Reshaping a minibinder's interface with NAD kinase

The surface that this binder covered on NAD kinase from Lachnospiraceae was a patch of beta strands bordered by loops, with nonpolar and aromatic side chains set among charged ones. The binder, a 94-residue helical miniprotein, laid its second helix across the strands and touched the edge of the patch with its fifth. All structures were computed, as was every verdict on whether a change strengthened, weakened or preserved binding.

Target sequence: MKNFLLVTRNMEVSRDWIDRLKAVIASRGGSLICLENPQDSTNPGSIPVPENTDGILTLGGDGTMIRAAQNTLGSGVPLIGINGGHLGYLCDLDPDGVDEAIDLLMEDRYEIESRMLLAGMVYDAQKKPDQESVALNDVVIVSRRPMEILCLTVYVNGQPLYTYHCDGMIFATPTGSTAYNLSAKGPIVDPKTRLILLTPINPHTLNSRSIVLDPNDIISVKLTARREGDEPVAEVSFDGNHRRQLVPGEELVVYRSREEIKMMKLSKMNFLERIRNKMQSN

Starting binder sequence: SSVLRELAEGDPSDAAKLYMALVYIVEGIQEVPEEDWPRYVREELEDLLREVAPERSRVSEETAREIARIIREGLREGLTISEIVDRIQEYIRS

Computed backbone of the complex, before any changes:
């Protein structure tokens, strides 16, 4: 590959490093276009990827990688993340190894790893869906009121699975198993797999384990009042963004997206070694 | 019809929308006089198709009647909404 797009939160903070990266790529006959994306929100397809772009580079942490992946969705261009500090689960490169990394990328000496996305919509009281949103990590339902216990009924392919009394619910991808799902006591999953994780947040019901579902299952969720006259309000988010209100009479549907994210891999550190390193670096 | 089969077997977003539409049809049709069920089924599915397949947004009268028949039989047998939707999807895929 020869033509790169760098997406970063703040070009001025990393200007010297970016200038070095430009020079490295240029000295090898490639090009680098740099784009600043300072916003924390995701907006699918909002970043104009030039037609001749071969690879997308990100500089930052996992959050920067997630935003860049979603904001360039539909381009078909693979991404590689450069770690801006602490080792994450998504970034593959250290800043110090950039010269060798660029050589490998330009010699087509990398692997492509595809990552499953979830998609979802909220159906209003008139049975009309909102705009589809996607998540690389998770779709999350939480109460909008502190300390409020939600009553959530989960359906899988139309069959009622269980009614949860909980602080919230997580629908995670394999990639997202190490995000909120991990903090909520869900299992760690290899991101090369295909499945949907269902993890309740602080469940108050018996048998509160995470459930692993088929990647092709269609999941829906209804919020009900615990007592007549209650007006519970939940919030649905997609990778912490695209927040949507969920109230009784509305229904969230979650399913596998047709889109996947392509990631370039140069690191020889496998997923298990990355987990071990993060767990040992107290 | 072939468009409904293409939705059911195609893109996951379209399959999810068709699935949710069928669930809502089975739920809502119970408030509709039975002589109007084929029209109700046709109108609800055509509303879906206008969103997901606008150049192919018509549902045949035969398809609407057959889906209405499947729902009527399923409800008389005491089937759940899920079981009725499964039968409708079997018909669509046939």

Along the binder's second helix, Ala16, Tyr19 and Met20 faced the target's Tyr255, Ile218 and Val253, respectively. At either end of that stretch lay a salt bridge, from binder Asp11 to target Arg258 and from binder Glu27 to target Lys222. Each mutant was made from the best design so far, called the incumbent, and compared with it.

When K17Y+Y24F was put into the binder, predicted affinity for the target fell sharply. Binder Lys17 had rested against target Met121, while binder Tyr24 had lain against target Tyr123 and Lys127 and hydrogen-bonded to Glu251. The mutant could not be placed reliably on the target. Losing the hydroxyl at position 24 or adding a rigid ring at 17 might have been responsible, but the two effects could not be separated.

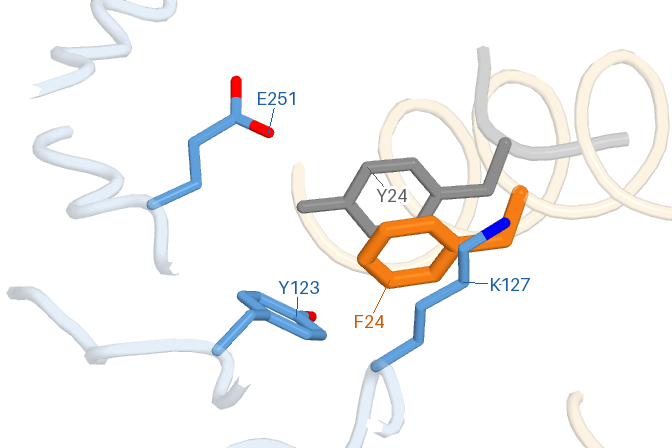
Y24F is shown beside target Tyr123, Lys127 and Glu251, with the old side chain in gray, the new one in orange and target residues in blue. Only one of the repeated predictions is pictured each time, with dashes for its possible hydrogen bonds; a bond that most other predictions lack is treated as absent in the text.

With P12I in place, the binder was predicted to underperform the incumbent. Binder Pro12, at the start of the second helix, had touched target Arg258, whereas isoleucine touched Asn216 and Arg256. Proline often suits the first turn of a helix, and the new contacts may not have made up for the loss of its compact, rigid ring.

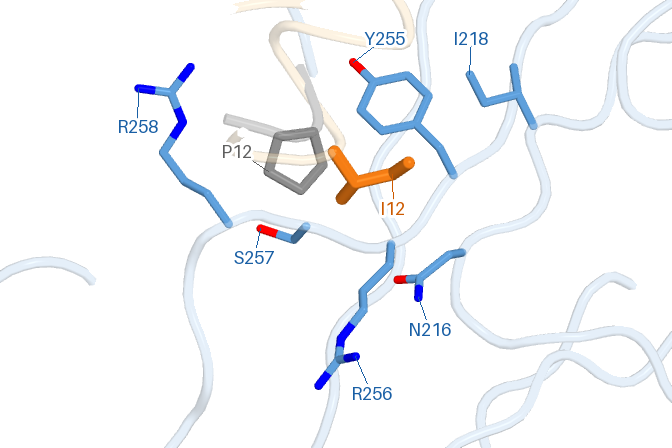
P12I is shown with nearby target residues, including Asn216, Arg256 and Arg258.

Under S13Q+D86S, computed affinity went up, and this mutant became the incumbent. Binder Ser13 had hydrogen-bonded to target Glu132 and touched Tyr255. The longer glutamine lay against both and also reached Met121. In the binder's fifth helix, Asp86 had made no lasting contact, and serine only grazed target Asn157 and Gln159.

Elsewhere, binder Tyr19 gained a hydrogen bond to target Ser220 and binder Glu27 a salt bridge to target Lys127. The binder's Asp11 stopped packing against target Arg258, and its Tyr24 lost the bond to target Glu251. Glutamine's reach offered a plausible explanation for the gain, although neither change was tested alone.

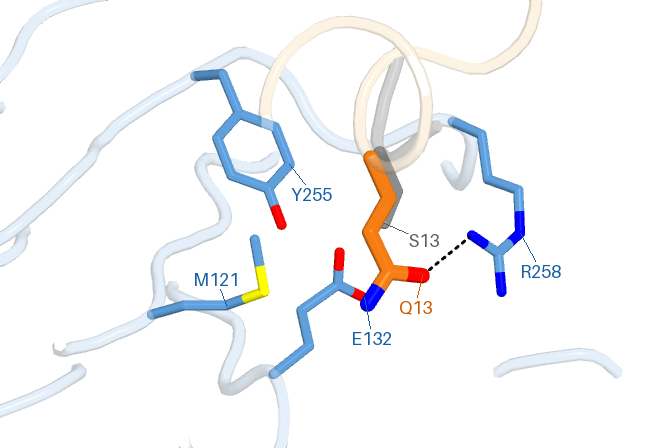
S13Q is shown with target Met121, Glu132, Tyr255 and Arg258.

The M20F mutant was predicted to bind far less strongly. Binder Met20 had nestled among target Tyr123, Glu251 and Val253, and with phenylalanine no dependable arrangement of the complex emerged. Methionine can bend to follow an uneven surface, so the site probably could not accommodate a broad, stiff ring.

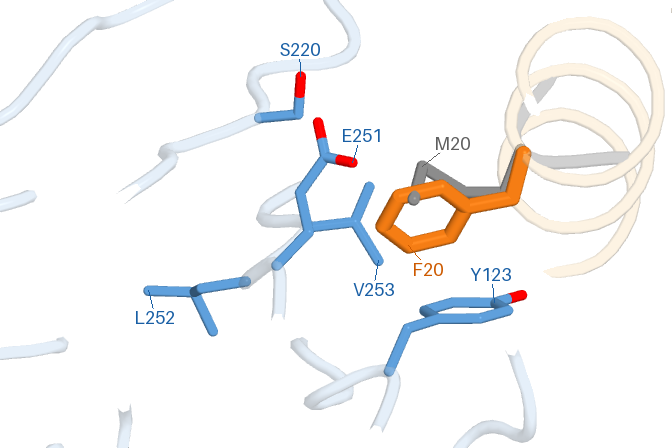
M20F is overlaid on the earlier design's pose, near target Tyr123, Glu251 and Val253.

When A16K+K17R was introduced, modelled affinity fell steeply. Binder Ala16 had sat against target Tyr255 and binder Lys17 against target Met121, but the mutant's position on the target was uncertain. Burying a long, charged lysine where a methyl group had been could be costly, though the arginine might also have contributed.

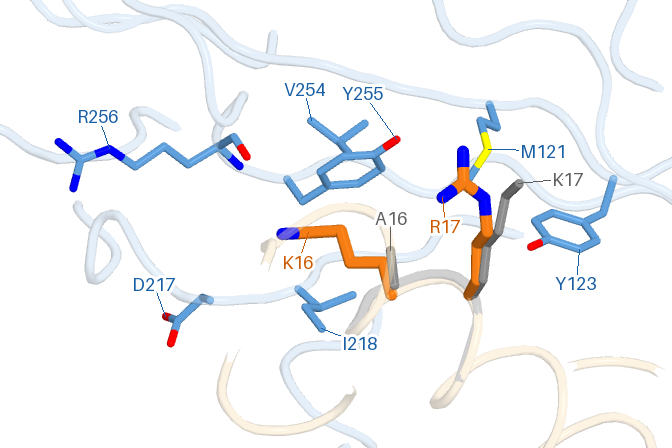
A16K+K17R is overlaid on the earlier design's pose, with target residues including Met121, Ile218 and Tyr255.

With Q13Y in place, the binder fell short of the incumbent in the predictions. Tyrosine touched the same target residues as glutamine, namely Met121, Glu132 and Tyr255, and binder Pro12 gained a contact with target Arg256. These contacts did not explain the decline.

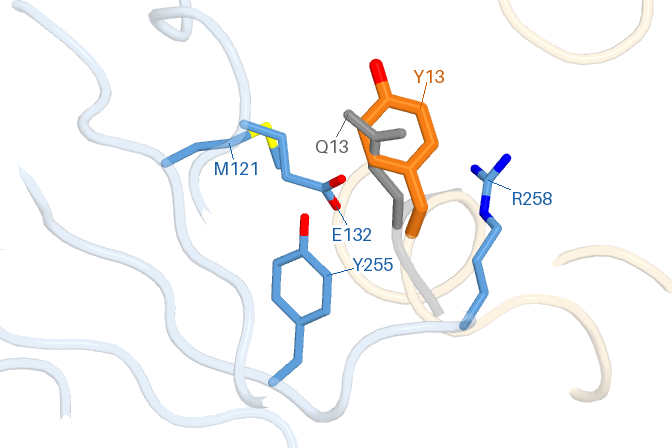
Q13Y is shown with target Met121, Glu132, Tyr255 and Arg258.

Under A16L, predicted affinity went down by a large margin. Alanine had fitted against target Tyr255, whereas the leucine mutant yielded no trustworthy model of the complex. Since leucine is uncharged, the result suggested a limit on the room available between the helix and the target's strands.

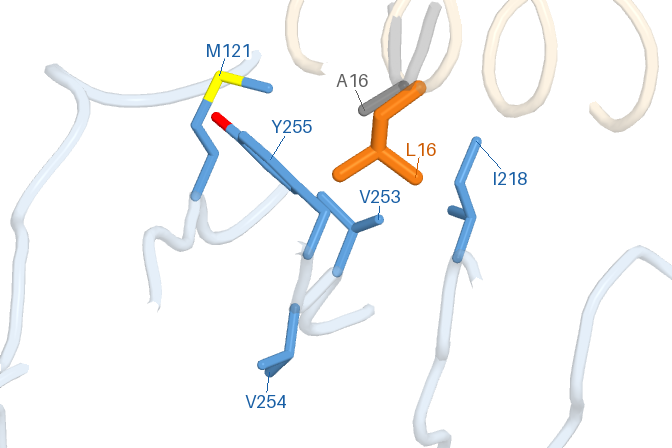
A16L is overlaid on the earlier design's pose, near target Ile218, Val253 and Tyr255.

The P12F mutant was expected to bind less strongly. In the incumbent, binder Pro12 touched target Tyr255 and Arg258, while phenylalanine touched Arg256 and Arg258. Binder Tyr24 regained its hydrogen bond to target Glu251, and binder Tyr19 lost its bond to target Ser220. Both an aliphatic and an aromatic replacement had now fared worse, consistent with a preference for proline's shape or backbone restraint.

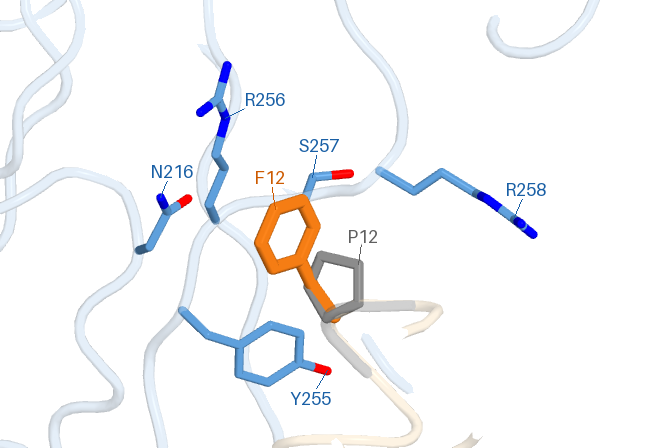
P12F is shown with target residues including Tyr255, Arg256 and Arg258.

When A16V was put into the binder, predicted affinity rose, and the change joined S13Q+D86S in the incumbent. Where alanine had touched only target Tyr255, valine also reached Ile218 and Val253. Binder Tyr24 recovered its bond to target Glu251. Meanwhile, binder Gln13 lost contact with target Tyr255, and binder Tyr19 lost its packing against target Gly158 and its bond to Ser220.

Valine is shorter than leucine or lysine and branches close to the backbone. It probably filled a shallow nonpolar hollow without pushing the helix away. A poor result with one larger side chain had thus been no reason to rule out a smaller increase in size.

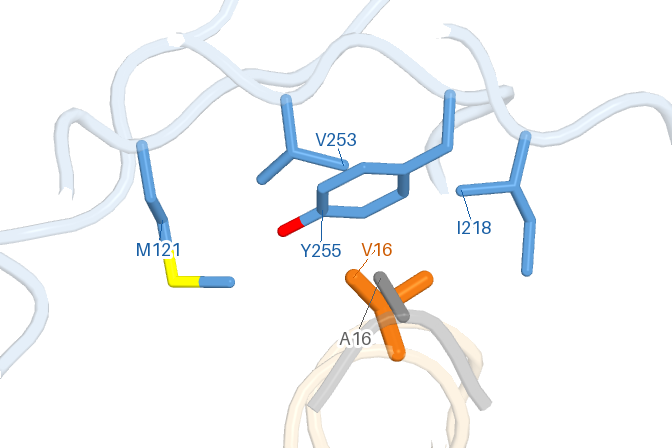
A16V is shown with target Met121, Ile218, Val253 and Tyr255.

With Q13W+Y24A in place, the binder was computed to trail the incumbent badly. Binder Gln13 had touched target Met121 and Glu132, and binder Tyr24 had engaged target Tyr123, Lys127 and Glu251. No reliable placement was found for the mutant. It added bulk at one end of the helix and removed a ring and its hydrogen bond toward the other, and either could have done the damage.

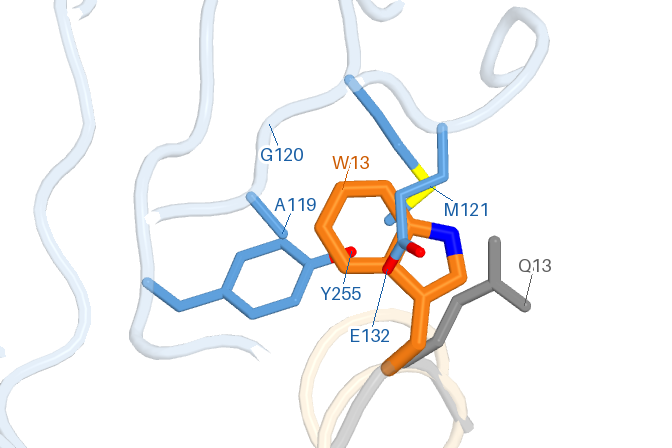
Q13W is overlaid on the earlier design's pose, near target Met121, Glu132 and Tyr255.

Under Q13M, modelled affinity went down. Methionine kept glutamine's contacts with target Met121 and Glu132, so the contacts alone gave no reason. Because the two side chains are similar in length, one inference was that a polar amide suited the spot beside the target's charged Glu132 better than methionine or the bulkier tyrosine did.

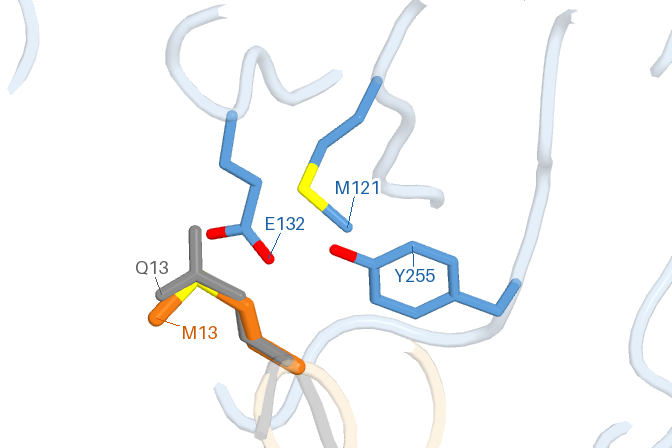
Q13M is shown with target Met121, Glu132 and Tyr255.

The D11V+Y19S mutant was predicted to bind much less strongly. At binder position 11, valine still touched target Arg258 but could not form aspartate's salt bridge. Binder Tyr19 had leaned on target Ile218 and hydrogen-bonded to the backbone of Gly158, while serine made no persistent contact. Binder Ser82 picked up target Gln159, but the binder's Val16 and Met20 lost touch with target Val253 and Glu251, respectively. The central packing seemed to have loosened, though the blame could not be assigned to either change alone.

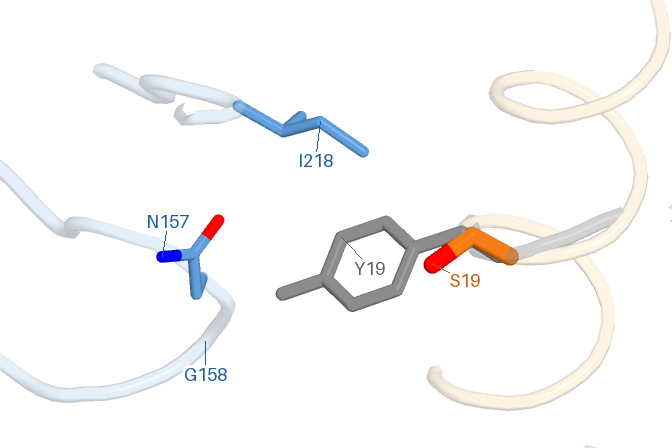
Y19S is shown with target Asn157, Gly158 and Ile218.

When E51W+S82Y was introduced, computed affinity fell. In this comparison, neither glutamate nor tryptophan at position 51, in the binder's third helix, held a steady contact with the target. Binder Ser82 had hydrogen-bonded to the backbone of target Asn157 and touched Gly158, whereas tyrosine merely rested against Asn157. A small hydroxyl-bearing residue probably fitted this loop better, although an effect of the tryptophan could not be excluded.

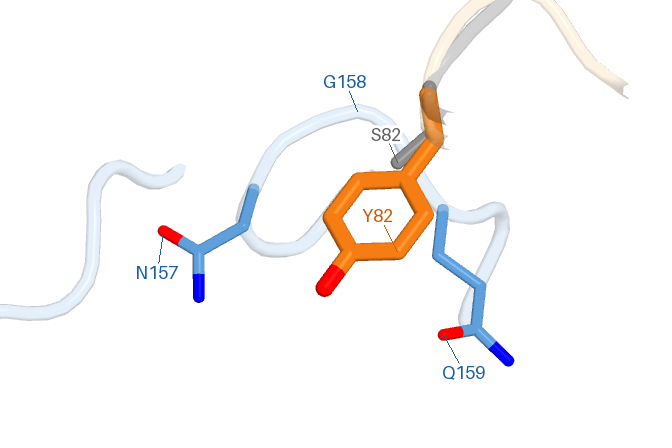
S82Y is shown with target Asn157, Gly158 and Gln159.

With Y19F in place, the binder was predicted to outperform the incumbent, and the change was kept. Removing the hydroxyl cost the hydrogen bond to target Gly158, but the ring stayed on Ile218 and now touched Asn157. Binder Ser82 also gained contact with target Gln159. A hydroxyl must shed water to enter an interface, and its hydrogen bond here may not have repaid that cost. Together with the earlier mutant carrying Y19S, this suggested that the ring was the useful part of the side chain.

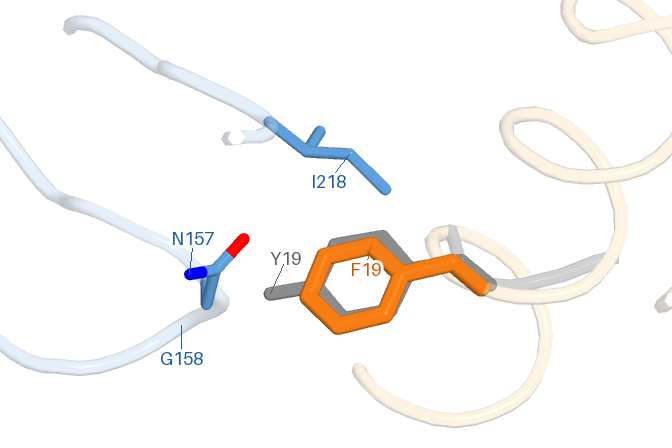
Y19F is shown with target Asn157, Gly158 and Ile218.

The best design overall carried S13Q+A16V+Y19F+D86S and was predicted to bind far better than the starting binder. Its interface was modelled with confidence and included salt bridges from binder Asp47 and Glu51 to target Lys128.

Final binder sequence: SSVLRELAEGDPQDAVKLFMALVYIVEGIQEVPEEDWPRYVREELEDLLREVAPERSRVSEETAREIARIIREGLREGLTISEIVSRIQEYIRS

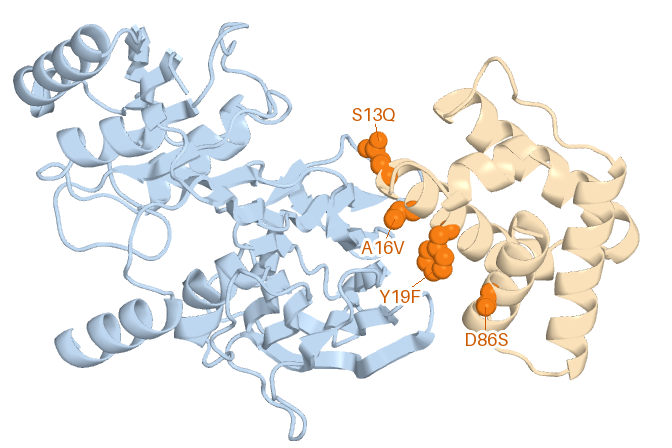
The whole final complex is shown with the target in pale blue, the binder in pale orange and the side chains of S13Q+A16V+Y19F+D86S as orange spheres.

Against this target, the predictions favored a helix with a closely fitted nonpolar center: valine at binder position 16 against target Ile218, Val253 and Tyr255, phenylalanine at 19 against Ile218 and Asn157, and flexible methionine at 20 among Tyr123, Glu251 and Val253. Near the start of the helix they favored proline at 12 and polar glutamine at 13. The best design also retained its Asp11 and Glu27 for salt bridges, Lys17 for packing, and Tyr24 and Ser82 for hydrogen bonds, although these were changed only in pairs or not at all. The clearest things to avoid were leucine at 16 and phenylalanine at 20, followed by larger hydrophobic residues at 12 and tyrosine or methionine at 13. The paired changes argued more tentatively against a charge at 16, bulk at 82, and giving up the ring at 19 or 24.